# Side-chain swaps in a nanobody against a CobW/HypB/UreG domain protein

The starting design is a nanobody (VHH) modelled against a CobW/HypB/UreG nucleotide-binding domain-containing protein, of which the sequence used here may be a single domain. All structures and binding effects described are predictions, and none has been measured.

Target sequence: MYYKRFSVGGVANVTTLDAGLVSLVEEKVHIDAIFIMTNVWADNVIEGWIGNERVLELTDFIIITNDDLVTNPRTTTQLIEIPINLDIPAGQIFKIGIRCGAAASNILGSYNYTKLP

Starting design: QVQLQESGGGLEQAGDSLRLSCAASGLTSSNYIMGWFRQAPGKEREFVAYIFSRNGYAYYTNSVKGRFTISRDNAKNTVYLQMNSLKPEDTAVYYCARSDNFIGIRYAESYQYWGQGTQVTVSS

In silico complex, binder last:
Amino acid sequence: MYYKRFSVGGVANVTTLDAGLVSLVEEKVHIDAIFIMTNVWADNVIEGWIGNERVLELTDFIIITNDDLVTNPRTTTQLIEIPINLDIPAGQIFKIGIRCGAAASNILGSYNYTKLP
Amino acid sequence: QVQLQESGGGLEQAGDSLRLSCAASGLTSSNYIMGWFRQAPGKEREFVAYIFSRNGYAYYTNSVKGRFTISRDNAKNTVYLQMNSLKPEDTAVYYCARSDNFIGIRYAESYQYWGQGTQVTVSS
């Protein structure tokens, strides 16, 4: 199991993407999951892209634990696992990112992956 | 092995309410999506709603938002779809489904486990 960290500073009203997890012909990768947190839950959209195709579209509320809704809704202290279980096609890049509304938010975490033969 | 069984379908009049249940067994993970889909005669399966197992966050297709509520009872391993203000357009076979990943969770092709379906018929 390998990982690659990401840190994405979101920008208001646009999508901001990480550089991504690269799958090469000579070293193809299977992405097992992302582990992710945000600094603010604002109904922003967590996106995942391969090429020009958006393959992941989740509200940032999905990464809130049950207890976070009661204590401090604008802060998280835990990385949340989002299972992906996808072979990234050779020569493609899986990019995580965030589409923000009027208020910018950041995401950070890791791609967790395995190398394919 | 995950097994899903829907119940609660029936014949209703427009404006009525109905609650569907999806009993699940064989669950081996705490981090999954449960979804409801429906299929009207001659149409493709249509996404209705999903719920995230970990925190209960729910998402709805626009045509049912405000009328339908997806919920769960973890003690019974059961997911519910409460359908209020039923319309004839809601007539379909309703399917419960589960996915162990989050790719394309609004598309039927992305779900690995399915129930057999329960018929809901709404007359005007």

Residues are numbered sequentially along each chain, without an antibody numbering scheme. In the nanobody's CDR3, Phe102 and Gly104 form main-chain hydrogen bonds with target Pro83 and Val55, respectively. Binder Phe102 and Ile103 cover the nonpolar surface nearby, and binder Arg106 pairs with target Glu57. CDR2 lies against the target's helical Phe61 and Ile62, while Asn31 of CDR1 bonds to the backbone of target Glu81. Each variant is built on and compared with the parent sequence, meaning the best design up to that point.

## p.Ile103Pro

The CDR3 swap p.Ile103Pro underperforms in silico. Binder Ile103 rests against target Val55, Leu56 and Ile84, whereas the proline variant cannot be placed reliably on the target. Proline restricts the backbone and may disturb this version of the loop, although there are no dependable new contacts to confirm that. The swap is discarded.

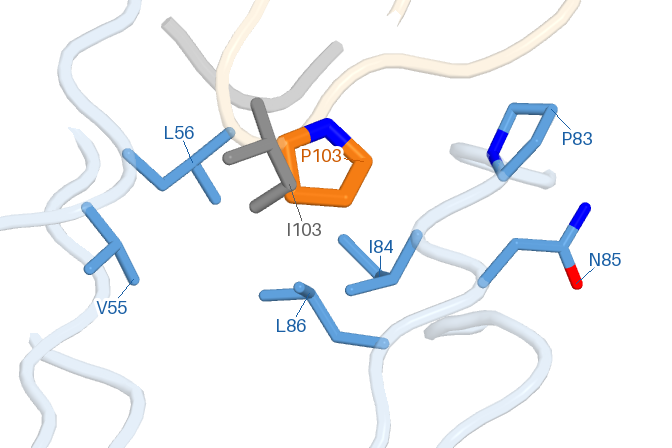
The p.Ile103Pro swap near target Val55, Leu56 and Ile84, with the old side chain in gray, the new one in orange and target residues in blue. Throughout, dashed lines are the polar contacts of just the one model drawn; the text follows the consensus of the predictions, so the two can differ.

## p.Tyr50Lys

In CDR2, p.Tyr50Lys is predicted to destabilize the complex. The tyrosine only grazes target Leu58 and Ile62, yet the lysine variant has no convincing binding position. A charge may be unwelcome beside these nonpolar residues, or the ring may support the binder's own loops. Tyr50 stays.

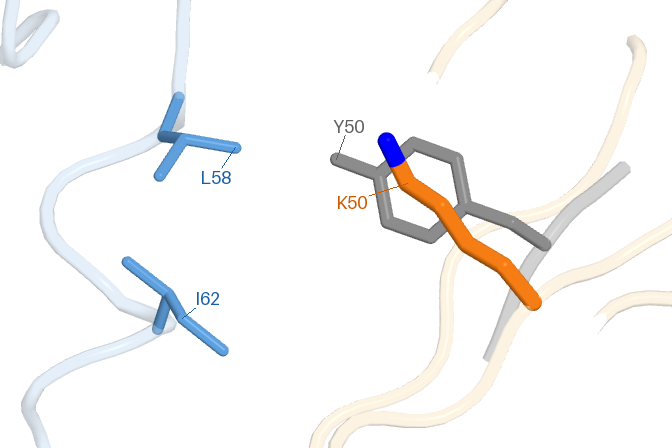
The p.Tyr50Lys swap beside target Leu58 and Ile62.

## p.Tyr32Phe + p.Asn55Tyr

Together, p.Tyr32Phe + p.Asn55Tyr outperform the parent sequence in silico, and both are carried forward. Binder position 32, in CDR1, makes no lasting target contact with either side chain. In CDR2, Asn55 bonds to the backbone of target Ile62 and Ile64, while its replacement lies against target Ile62 and Ile80 and bonds to the backbone of Glu81.

Binder Phe52 also gains contact with target Leu58, and binder Arg54 forms a salt bridge with target Glu81. The new tyrosine, combining a broad ring with a polar tip, is a plausible source of the gain, but neither swap is tested alone.

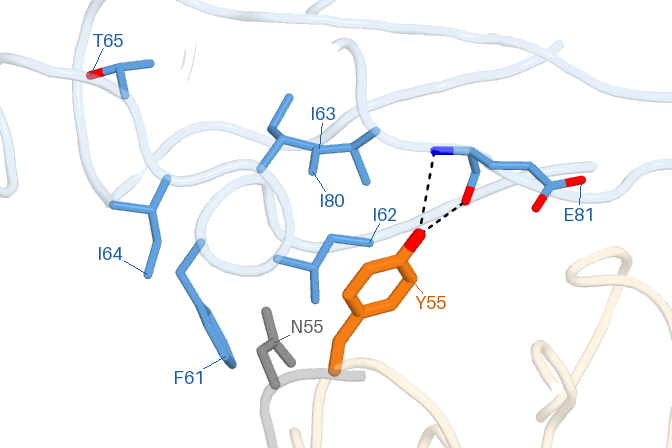
The p.Asn55Tyr swap among target Ile62, Ile64, Ile80 and Glu81.

## p.Asn101Ser

The CDR3 swap p.Asn101Ser is predicted to stabilize the complex and joins the parent sequence. Asparagine touches target Pro83 and Ile84 and hydrogen-bonds to the Ile84 backbone. Serine keeps that bond while giving up the packing in this model. A shorter polar side chain may satisfy the target backbone with less crowding.

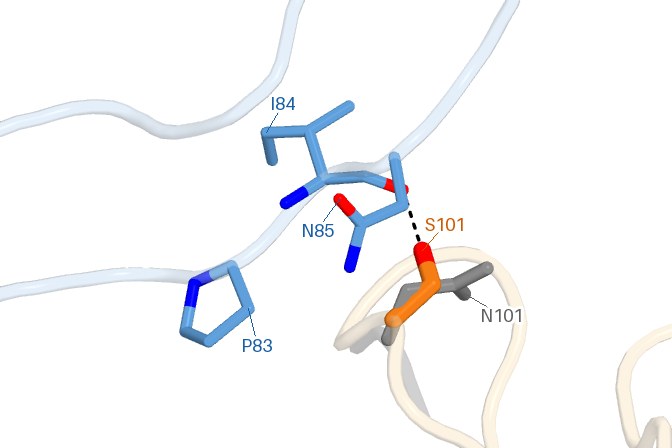
The p.Asn101Ser swap alongside target Pro83, Ile84 and Asn85.

## p.Phe102Lys

With p.Phe102Lys, the nanobody underperforms in silico by a wide margin. Binder Phe102 sits against target Leu58, Ile82 and Pro83 and pairs with the Pro83 backbone, but the lysine variant yields no trustworthy arrangement. The likely difficulty is burying a charge on a hydrophobic patch. The parent sequence is unchanged.

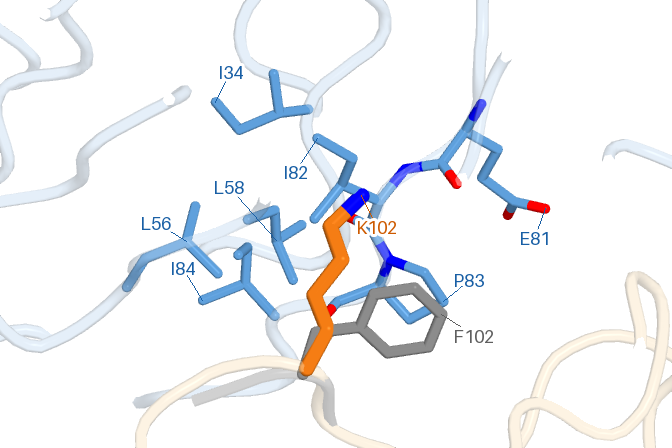
The p.Phe102Lys variant overlaid on the earlier design's pose, near target Leu58, Ile82 and Pro83.

## p.Tyr55Ser

The swap p.Tyr55Ser is predicted to destabilize the complex and is dropped. In the current parent sequence, this CDR2 tyrosine reaches target Ile62, Asn66 and Ile80 and bonds to the Glu81 backbone. Serine retains only the Ile62 contact. Both residues carry a hydroxyl, so the reach and surface of the ring appear to make the difference.

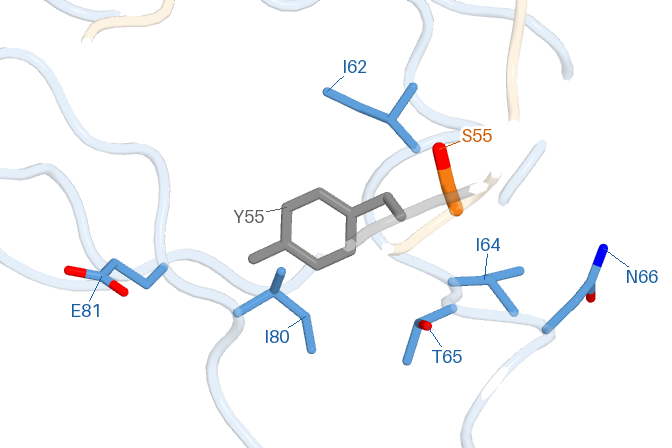
The p.Tyr55Ser swap with target Ile62, Asn66, Ile80 and Glu81.

## p.Tyr107Arg

The variant carrying p.Tyr107Arg outperforms in silico and becomes the parent sequence. This CDR3 tyrosine has no persistent target contact, and the arginine only brushes target Glu53. Attraction between opposite charges may contribute, but so faint a contact does not fully explain the gain.

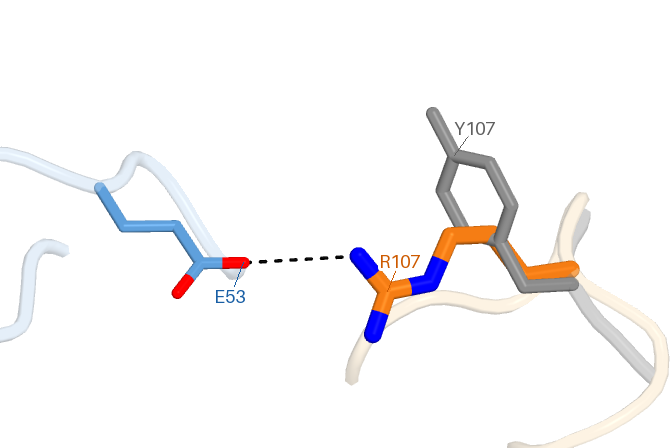
The p.Tyr107Arg swap near target Glu53.

## p.Phe102Ala

In CDR3, p.Phe102Ala is predicted to stabilize the complex and is retained. Alanine gives up the ring's contacts with target Leu58, Ile62, Ile82 and Pro83 but preserves the main-chain hydrogen bond to Pro83. The nanobody shifts on the target: binder Asn31 loses a hydrogen bond to target Glu81, and binder Tyr57 no longer leans on target Thr59.

These losses do not account for an improvement. One reading is that a small side chain lets the loop settle more comfortably against the target strand, with backbone pairing mattering more than the surface a ring can bury.

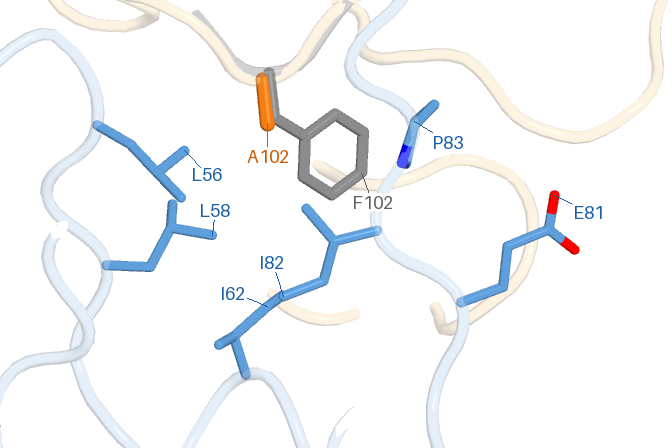
The p.Phe102Ala swap among target Leu58, Ile62, Ile82 and Pro83.

## p.Ile103Pro

Applied to the present parent sequence, p.Ile103Pro performs about equally in silico and is not adopted. Proline meets the same target residues as isoleucine: Val55, Ile84 and Leu86. Binder Tyr57 regains its packing against target Thr59, while binder Ser101 loses the packing it has by now acquired against target Ile84.

Since this swap underperforms in the starting design, its effect depends on context. The shifted pose may accommodate proline better, though several swaps separate the two backgrounds.

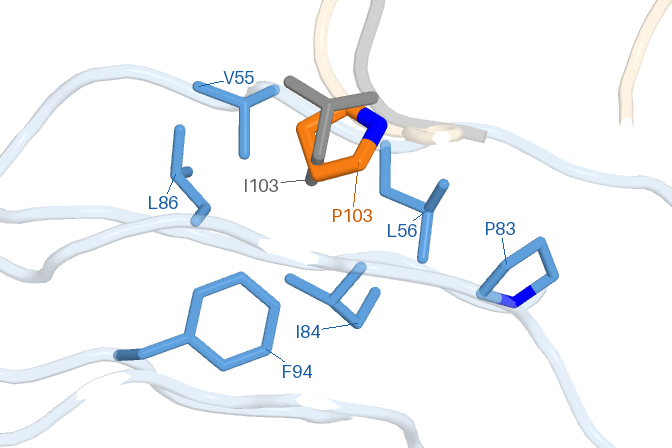
The p.Ile103Pro swap beside target Val55, Ile84 and Leu86.

## p.Asp100Ile + p.Ala102Met

The CDR3 pair p.Asp100Ile + p.Ala102Met is predicted to destabilize the complex greatly, and neither swap is kept. Isoleucine preserves the hydrogen bond from the binder backbone to target Asn85 and adds packing there. Methionine keeps the pairing with target Pro83 and also covers Leu58, Ile82 and Pro83. Binder Phe52 moves from target Leu58 to Pro83, and binder Asn31 trades its bond to the target Glu81 backbone for another to the same residue.

Added contact evidently need not mean a better fit. Renewed bulk at binder position 102 may undo the advantage of alanine, but removing the aspartate could also be responsible.

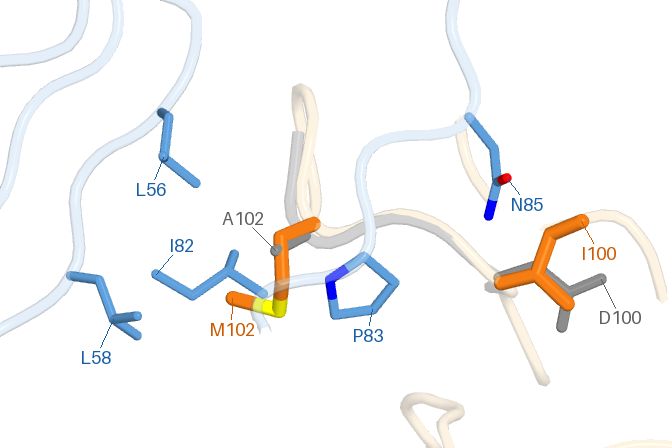
The p.Asp100Ile + p.Ala102Met swaps with target Leu58, Ile82, Pro83 and Asn85.

## p.Arg54Tyr

The CDR2 variant p.Arg54Tyr underperforms in silico. Arginine forms a salt bridge with target Glu81, whereas tyrosine finds no stable partner on the target. Loss of the charge pair is the simplest explanation, and Arg54 remains.

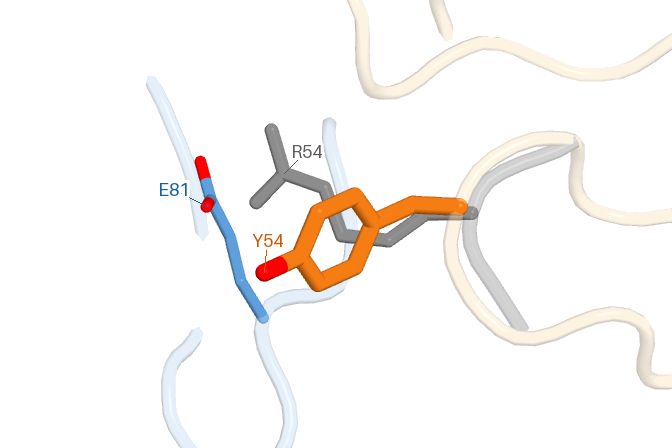
The p.Arg54Tyr swap next to target Glu81.

## p.Ser101Asn

The swap p.Ser101Asn, which restores the starting residue, is predicted to destabilize the complex. Both side chains touch target Ile84, but in this background only serine bonds to its backbone. Serine also outperforms in the earlier comparison, where both make the bond, so its compactness probably matters as well. Ser101 is kept.

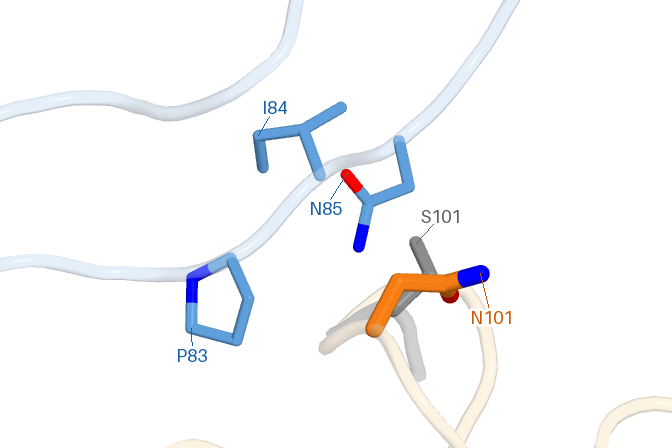
The p.Ser101Asn swap beside target Pro83, Ile84 and Asn85.

## p.Phe52Ile

Introducing p.Phe52Ile into CDR2 gives a variant that underperforms in silico. Phenylalanine spans Leu58 on a target strand and Ile62 on a target helix, while isoleucine contacts target Phe61 instead. Hydrophobicity alone seems insufficient, as the shorter, branched side chain does not bridge the same surface. The parent sequence keeps Phe52.

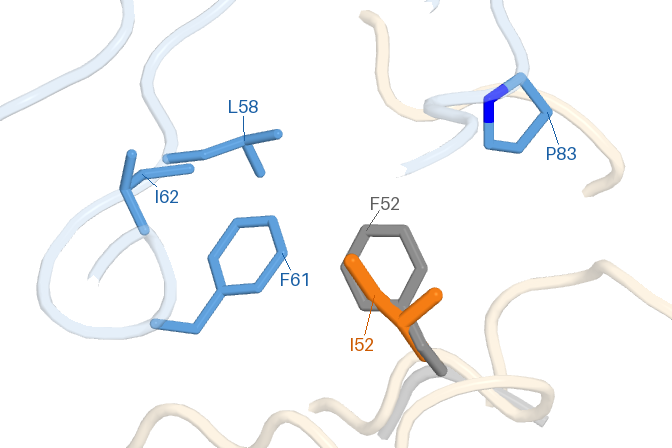
The p.Phe52Ile swap among target Leu58, Phe61 and Ile62.

## p.Ala102Thr

The swap p.Ala102Thr is predicted to destabilize the complex and is set aside. Threonine maintains alanine's main-chain pairing with target Pro83, adds a hydrogen bond to that backbone and touches target Ile82 and Pro83. These additions do not explain the decline. Given that phenylalanine also trails alanine, extra volume here may interfere with the seating of CDR3.

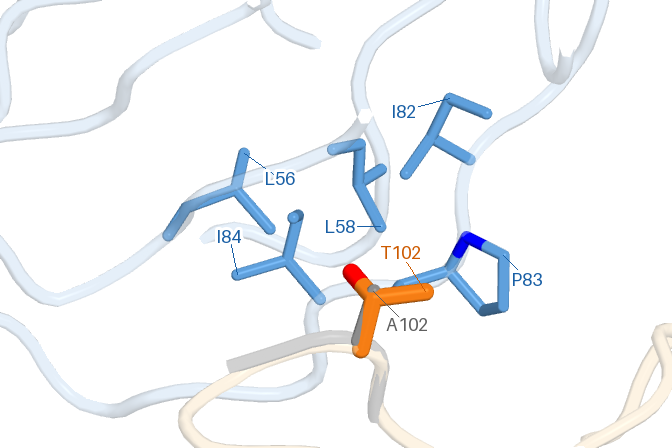
The p.Ala102Thr swap near target Leu58, Ile82 and Pro83.

## p.Tyr57Val

In CDR2, p.Tyr57Val leaves the predicted stability of the complex essentially unchanged. Valine loses the hydrogen bond to target Thr59 but still rests on target Phe61 and Ile62. This suggests that the bond adds little and that a smaller nonpolar group covers the helix adequately. Tyr57 remains in place.

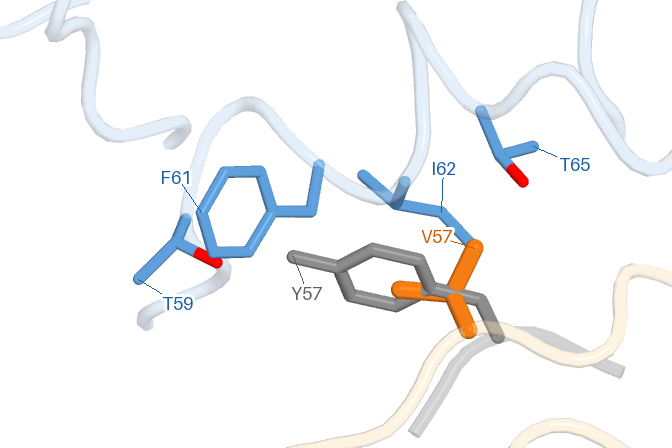
The p.Tyr57Val swap with target Thr59, Phe61 and Ile62.

## p.Ser101Glu

The p.Ser101Glu variant underperforms severely in silico and is not carried forward. Glutamate still touches target Ile84 but loses serine's hydrogen bond to its backbone. It is longer, charged and unable to donate a side-chain hydrogen bond, all of which plausibly conflict with a site suited to a compact hydroxyl.

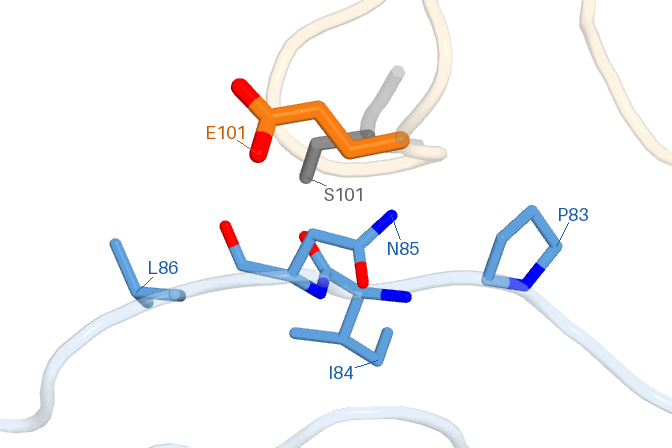
The p.Ser101Glu swap alongside target Pro83, Ile84, Asn85 and Leu86.

## The resulting design

The best design overall carries p.Tyr32Phe + p.Asn55Tyr + p.Asn101Ser + p.Phe102Ala + p.Tyr107Arg. It far outperforms the starting design in silico, and its interface is predicted with confidence.

Final sequence: QVQLQESGGGLEQAGDSLRLSCAASGLTSSNFIMGWFRQAPGKEREFVAYIFSRYGYAYYTNSVKGRFTISRDNAKNTVYLQMNSLKPEDTAVYYCARSDSAIGIRRAESYQYWGQGTQVTVSS

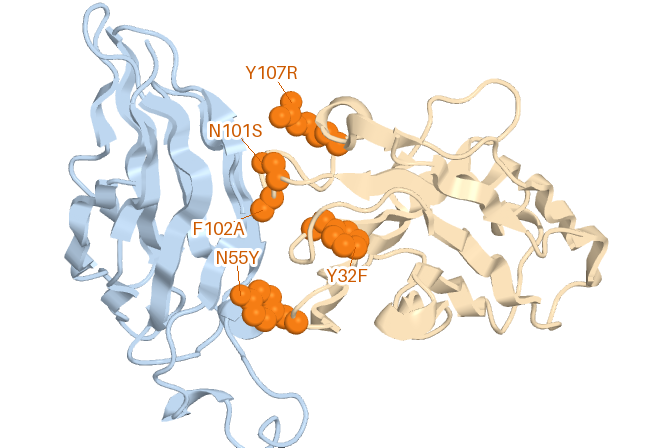
The final complex, with the target in pale blue, the binder in pale orange and side chains that differ from the start as orange spheres.

## What the predictions favor

The predictions favor a CDR3 that engages the target through its main chain, with binder Asp100, Ala102 and Gly104 bonding to target Asn85, Pro83 and Val55, respectively. Small side chains do best at the center of this stretch: serine at binder position 101, bonding to the target Ile84 backbone, and alanine at 102. Binder position 103 supplies nonpolar cover for target Val55, Ile84 and Leu86, with isoleucine more dependable than proline.

In CDR2, the models prefer an aromatic ring at 52 across target Leu58 and Ile62, a positive charge at 54 opposite target Glu81, and a tyrosine at 55 reaching target Ile80 and the Glu81 backbone. Binder position 57 accepts either tyrosine or valine against the target helix. At the margins, binder Tyr50 and Arg107 are favored, although their contacts explain little.

The swaps to avoid, on these predictions, put lysine at binder position 50 or 102, enlarge the side chain at 101 or 102, or remove the CDR2 salt bridge or the rings at 52 and 55. Among single swaps, a charge at 101 or 102 carries the largest predicted cost.